A binder for this site on endoribonuclease YbeY, from the Parcubacteria group, faced a mixed chemical problem. Nonpolar side chains on the target's strands lay beside acidic ones, with basic residues on a nearby helix and loop. Covering nonpolar surface is generally favorable, but burying a charge without a partner is costly.

Target sequence: MPPFTLSTTIKNYPKQIPYETIKNDILGKRYSLSFTLVGKNRAQKINQTTRKKDYAPNVLSFPLDINCGEIVLCPEVARPEAKDFSLTKDGYIAFLFIHGLLHLKGYDHGDTMEKLERRYVSKYSLV

Starting nanobody (VHH): QVQLQESGGGLVQPGGSLRLSCAASGRIDGVLASSWFRQAPGKEREFVATASNVTGRTFYADSVQGRFTVSRDNAKNTVYLQMNSLKPEDTAVYYCAILRGSGPYDSERYWGQGTQVTVSS

Numbering is sequential along each chain and follows no antibody scheme. All structures and binding effects here were computed, not measured. A script made each candidate by editing the reference, meaning the best design so far. The first reference was the starting nanobody, which could not be placed reliably on the target.

## Candidate 1: V54I+R57L

Both edits fell in CDR2, where the old residues' contacts were unknown. After V54I+R57L, the binder showed a predicted loss in affinity relative to the reference. Its placement also remained uncertain, so no contacts explained the loss.

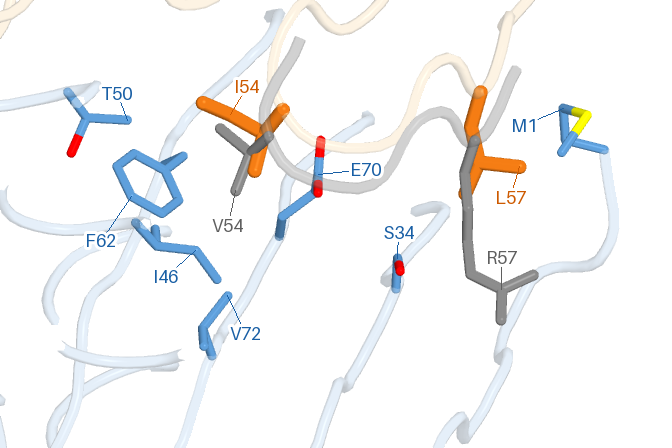
V54I+R57L near target I46, F62 and E70, with old side chains gray, new ones orange and target residues blue. Throughout, dashed lines are the polar contacts of just the one model drawn; some don't hold up in repeat predictions, and the text doesn't count them.

## Candidate 2: G30N

This edit gave CDR1's G30, which had no assignable contacts, a small amide side chain. G30N was flagged as probably indistinguishable from the reference in predicted affinity and was not kept. N30 rested against target K52, a contact that brought no evident gain.

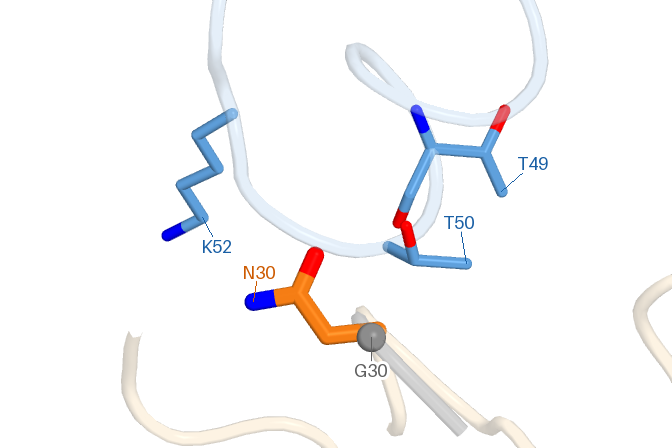
G30N beside target T49, T50 and K52.

## Candidate 3: L99W

L99 in CDR3, its partners likewise unknown, became a bulky tryptophan. In simulations of the complex, the L99W variant was predicted to bind less favorably than the reference. The ring may have been too large, but there was no dependable pose to confirm this.

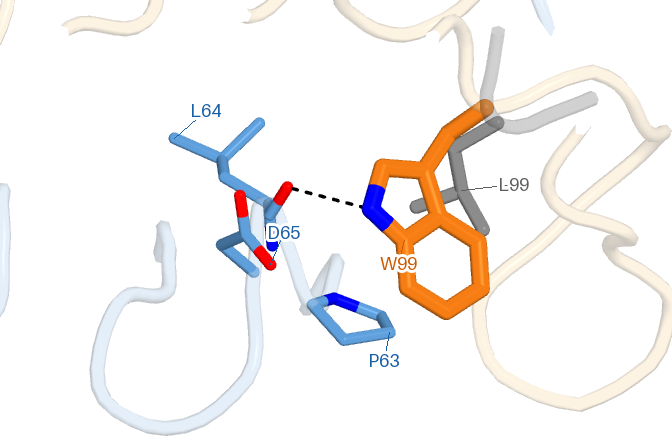
L99W near target P63, L64 and D65.

## Candidate 4: L32I+R57K+G101L

One residue changed in each CDR, none with established contacts. Relative to the reference, L32I+R57K+G101L made a better predicted binder, which became the new reference.

The nanobody now had a defined pose. I32 met target F62, L101 met target T50, and K57 hydrogen-bonded to target S7 while lying against target S34. Nonpolar packing and a directional polar bond plausibly worked together, though no edit could be credited alone.

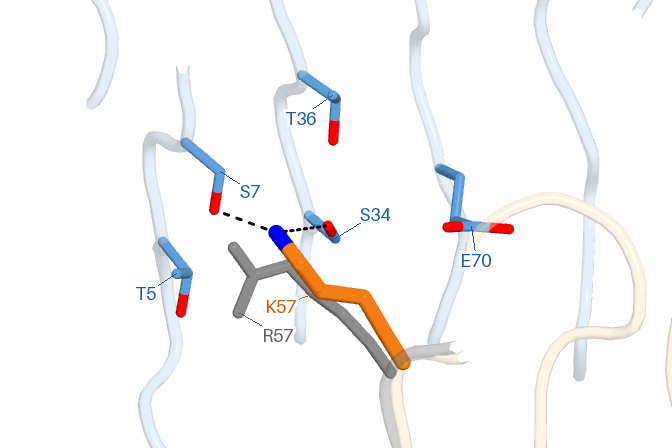
R57K among target T5, S7, S34 and E70.

## Candidate 5: T55W

T55 in CDR2, which lay against target E70 and hydrogen-bonded to it, became tryptophan. After T55W, predicted affinity fell far below that of the reference, and the pose became uncertain. Threonine's small size and hydroxyl suit a nearby carboxylate, so the indole probably both broke the bond and crowded the site.

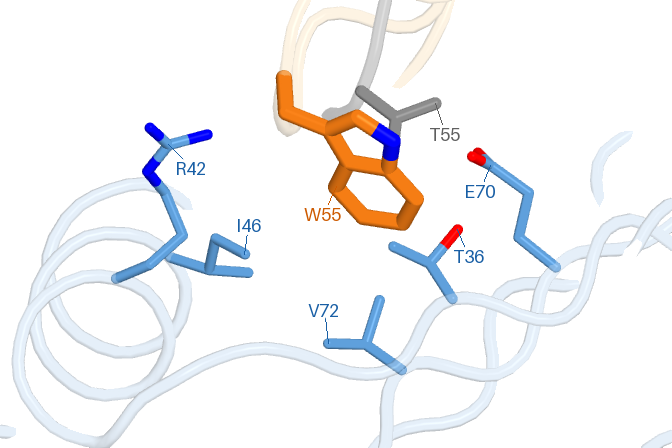
T55W near target R42, I46 and E70.

## Candidate 6: P104E

Glutamate replaced CDR3's P104, whose backbone had hydrogen-bonded to target R51. The prediction flagged P104E as probably tighter than the reference, and it was carried forward. E104 lay along R51 and formed a salt bridge with it, suggesting that this basic edge of the site rewarded a complementary charge.

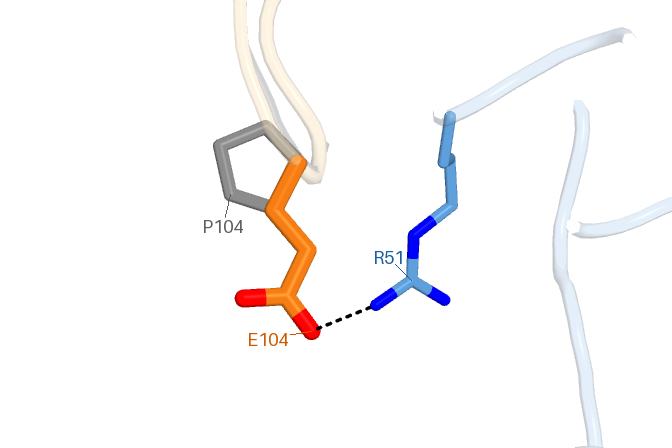
P104E beside target R51.

## Candidate 7: I32D+R109A

Binder I32 had touched target T50 and F62, while binder R109 had bonded to the backbone of target L64 and paired with target D65. In simulations, the I32D+R109A variant was computed to bind far less favorably than the reference. No reliable pose remained. Placing a charge against an aromatic ring and deleting the arginine's polar bonds could each have contributed.

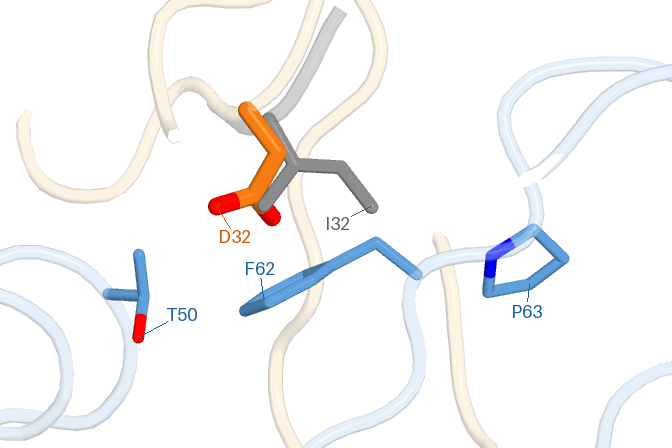
I32D near target T50, F62 and P63.

## Candidate 8: D106R

This edit reversed the charge of CDR3's D106, which had no persistent target contact. Relative to the reference, D106R made a poorer predicted binder. R106 found no lasting partner either, and binder A33 lost contact with target L64. A shift in loop shape or longer-range electrostatics was possible, but the contacts left the cause open.

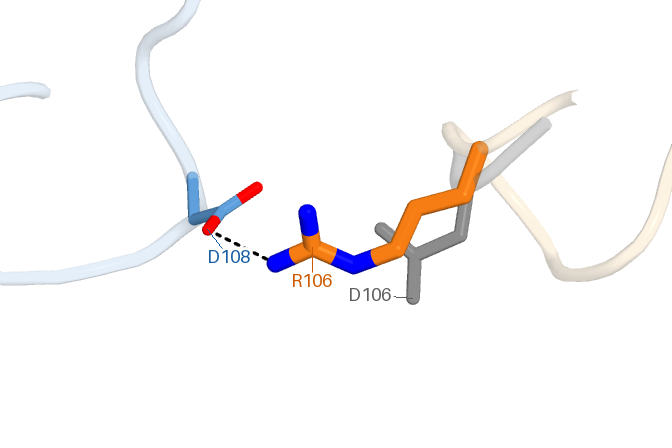
D106R near target D108.

## Candidate 9: D29S+E104N

Two acidic binder residues became neutral: D29 had formed a salt bridge with target K52, and E104 another with target R51. After D29S+E104N, the binder showed a large computed loss in affinity against the reference and could no longer be placed with confidence. Charge pairing along this edge probably mattered, although the share of each bridge was unresolved.

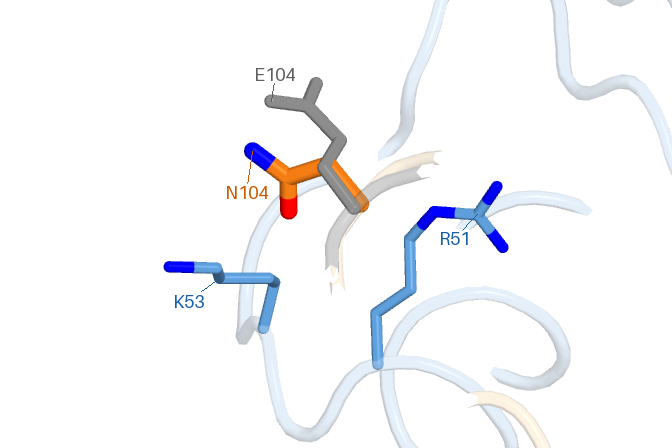
E104N near target R51 and K53.

## Candidate 10: I32S+V54S+Y105L

Binder I32 had contacted target T50 and F62, V54 had met target I46 and F62, and Y105 had leaned on target H103. I32S+V54S+Y105L was flagged in the prediction as probably much looser than the reference. Its pose was unresolved. Two serines would cover F62 poorly, but the loss of the tyrosine ring might also have hurt.

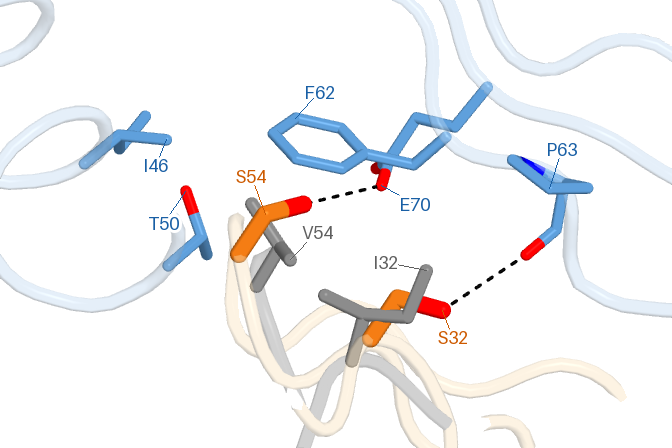
V54S and I32S around target I46, T50 and F62.

## Candidate 11: A33G

This edit removed the methyl group of CDR1's A33, a residue that had rested on target L64. In simulations, the A33G variant was predicted to bind more favorably than the reference, and it became the new reference.

G33 only grazed L64, but binder I32 now reached that leucine, and binder Y105 gained contact with target H109. Glycine's small size or backbone freedom may have let the surrounding residues settle closer.

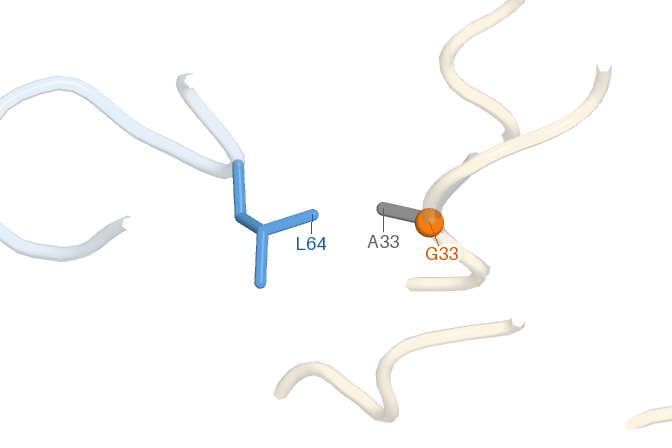
A33G beside target L64.

## Candidate 12: G33A+K57R

Two starting residues returned, replacing G33, which had brushed target L64, and K57, which had hydrogen-bonded to target S7. Relative to the reference, G33A+K57R made a poorer binder in the model. A33 again pressed on L64, while R57 lay against target T5 and S34 without the S7 bond. The loss agreed with the earlier preference for glycine, leaving the arginine's own effect unclear.

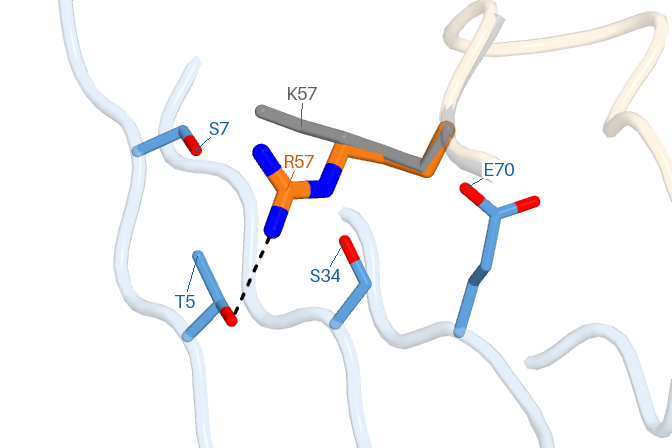
K57R among target T5, S7 and S34.

## Candidate 13: G30Q+F59P

Binder G30 had only skimmed target T49 and T50, whereas F59 in CDR2 had spread across target M1, S32, S34, L64 and C68. After G30Q+F59P, predicted affinity dropped steeply from that of the reference, and no trustworthy pose emerged. Trading a broad aromatic contact for backbone-restricting proline seemed the likelier cause, though the glutamine was not tested separately.

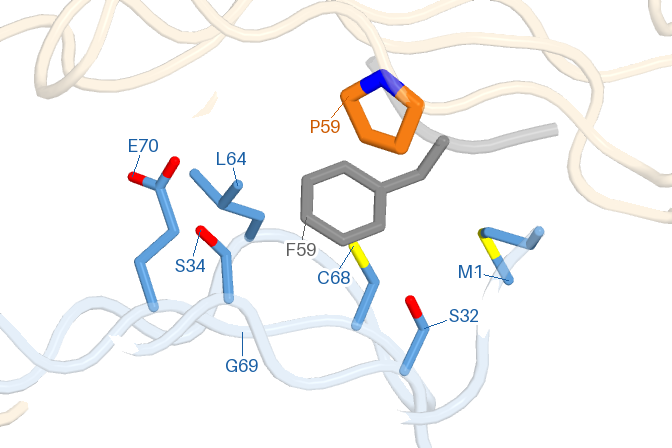
F59P near target M1, S32, S34, L64 and C68.

## Candidate 14: I32D

Aspartate, this time as the only edit, replaced the I32 that touched target T50, F62 and L64. I32D was flagged as probably far looser than the reference in modelled binding.

D32 retained only F62. Binder L99 and L101 lost their packing on target L64 and T50, respectively, and binder R109 lost its bond to the target backbone. New contacts with target D65 and C68 did not compensate. The cost of stripping water from a carboxylate on this nonpolar patch was a likely reason.

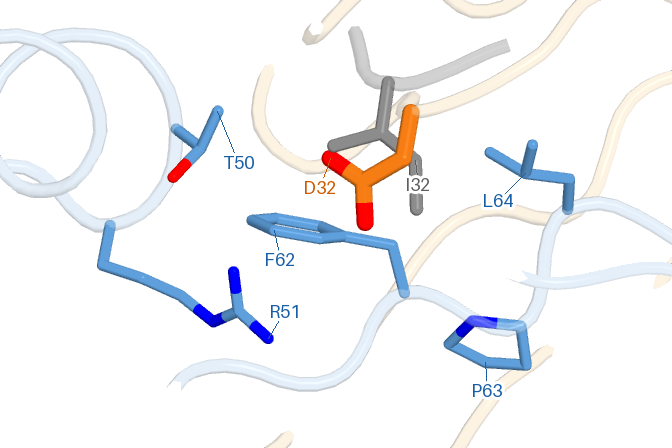
I32D among target T50, F62 and L64.

## Candidate 15: I32P+F59Y+Y105P

Binder I32 and F59 had covered the patches around target F62 and L64, while Y105 had touched target H103 and H109 and hydrogen-bonded to the former. In simulations, the I32P+F59Y+Y105P variant was predicted to bind much less favorably than the reference. Its position on the target was uncertain. Two prolines could have distorted the loops, so the result said little about tyrosine at binder position 59.

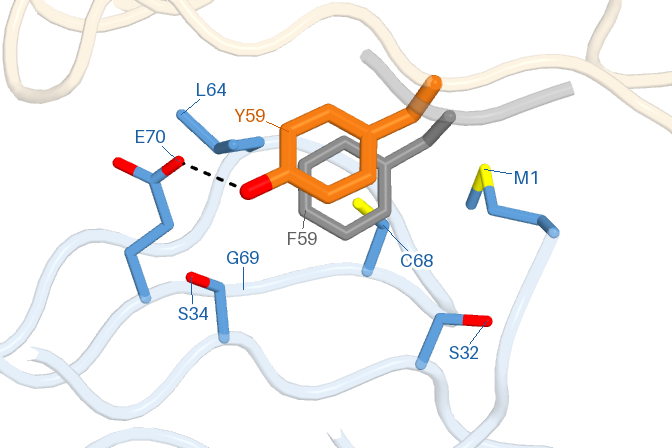
F59Y near target M1, S34, L64 and C68.

## Candidate 16: I32L

Binder I32, in contact with target T50, F62 and L64, became its isomer leucine. Relative to the reference, I32L made a far poorer predicted binder. L32 kept target T50 and F62 but missed L64, which the binder's own T50 now touched. Because the isomers are similarly hydrophobic, the position of the branch probably mattered, though these modest contact changes did not fully explain so large a loss.

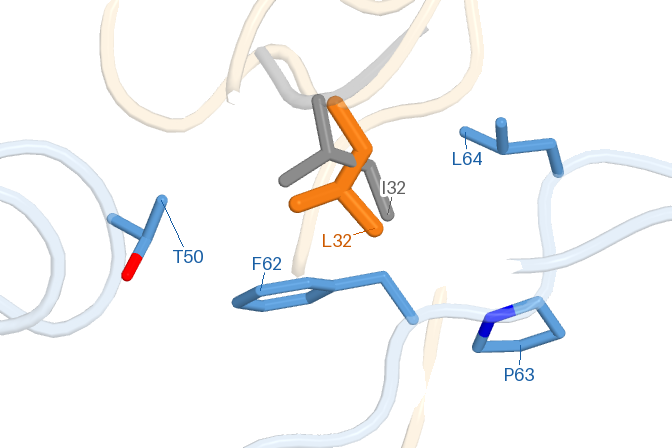
I32L among target T50, F62, P63 and L64.

## Candidate 17: G30N

Asparagine again replaced binder G30, which now lightly touched target T49 and T50. After G30N, the binder showed a predicted gain in affinity over the reference, and the edit was kept.

N30 settled against target T50, and binder Y105 gained a hydrogen bond to target H109. The same edit had been neutral in the starting design, where it met target K52. The intervening edits had presumably positioned the loop to make better use of it.

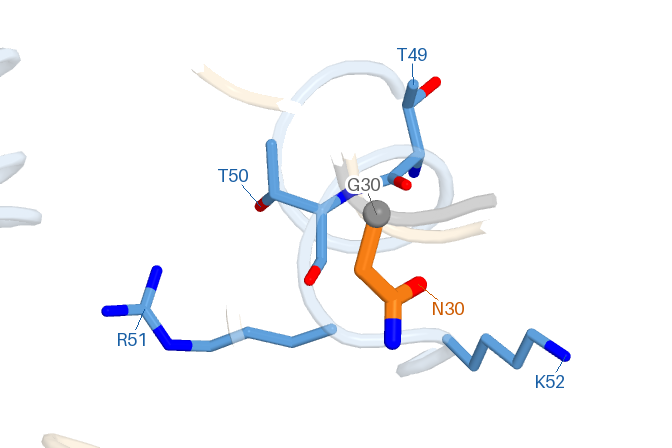
G30N beside target T49, T50, R51 and K52.

## Candidate 18: L99V+R109Y

In CDR3, L99 had rested on target L64, and R109 had hydrogen-bonded to that residue's backbone. The prediction flagged L99V+R109Y as probably tighter than the reference, and both edits were kept.

V99 preserved the L64 contact, while Y109 retained the backbone bond and added one to target D65. Binder I32 reached target P63, binder S107 bonded to the backbone of P63, and binder F59 met target E70. The pair may have allowed a closer fit along this strand, but their contributions could not be separated.

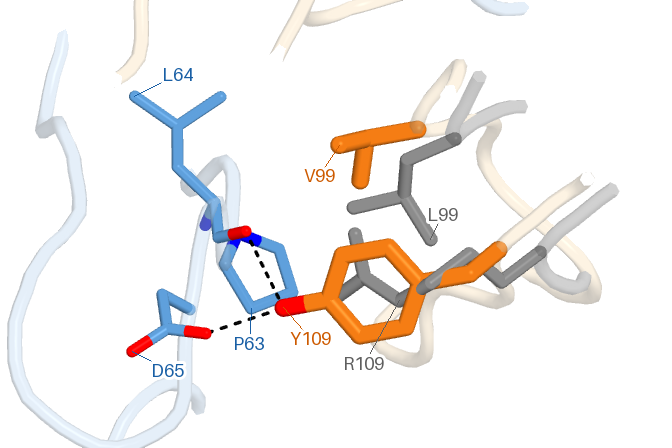
L99V+R109Y beside target P63, L64 and D65.

## The resulting design

Candidate 18 was the best design overall, carrying G30N+L32I+A33G+R57K+L99V+G101L+P104E+R109Y. It had a confidently modelled interface and was predicted to bind far better than the starting nanobody.

Final sequence: QVQLQESGGGLVQPGGSLRLSCAASGRIDNVIGSSWFRQAPGKEREFVATASNVTGKTFYADSVQGRFTVSRDNAKNTVYLQMNSLKPEDTAVYYCAIVRLSGEYDSEYYWGQGTQVTVSS

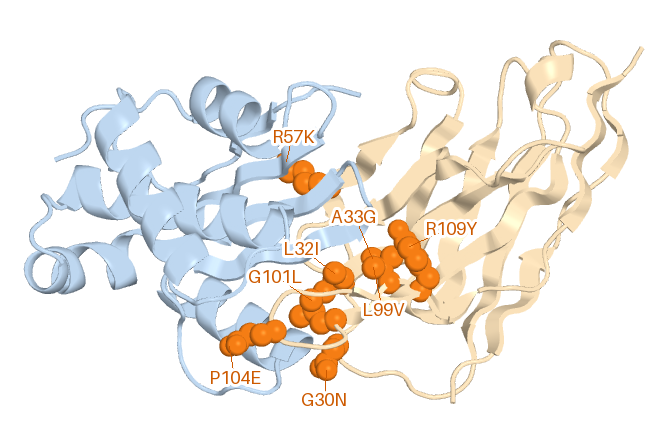
The final complex, with the target pale blue, the binder pale orange and side chains that differ from the start as orange spheres.

## What this target wanted

The predictions favored closely fitted nonpolar side chains over target F62 and L64. Binder I32 had the clearest support, with glycine beside it at position 33. Aliphatic V54, V99 and L101 and aromatic F59 completed the binder's cover, although evidence for them came mostly from combined edits.

Around that center, the predictions favored matched polar partners. Binder S52 and T55 offered small hydroxyl side chains to target E70, K57 bonded to target S7, and N30 rested on target T50. Binder Y105 engaged target H103 and H109, and Y109 engaged target D65 and the L64 backbone. Acids suited the basic edge: binder D29 paired with target K52, while E104 ended up paired with target K53 and bonded to target R51 through its backbone.

The predictions argued against aspartate or even leucine at binder position 32, tryptophan at 55 or 99, and arginine at 106. They also disfavored neutralizing D29 and E104 together, and the combinations that put proline in place of contacting side chains.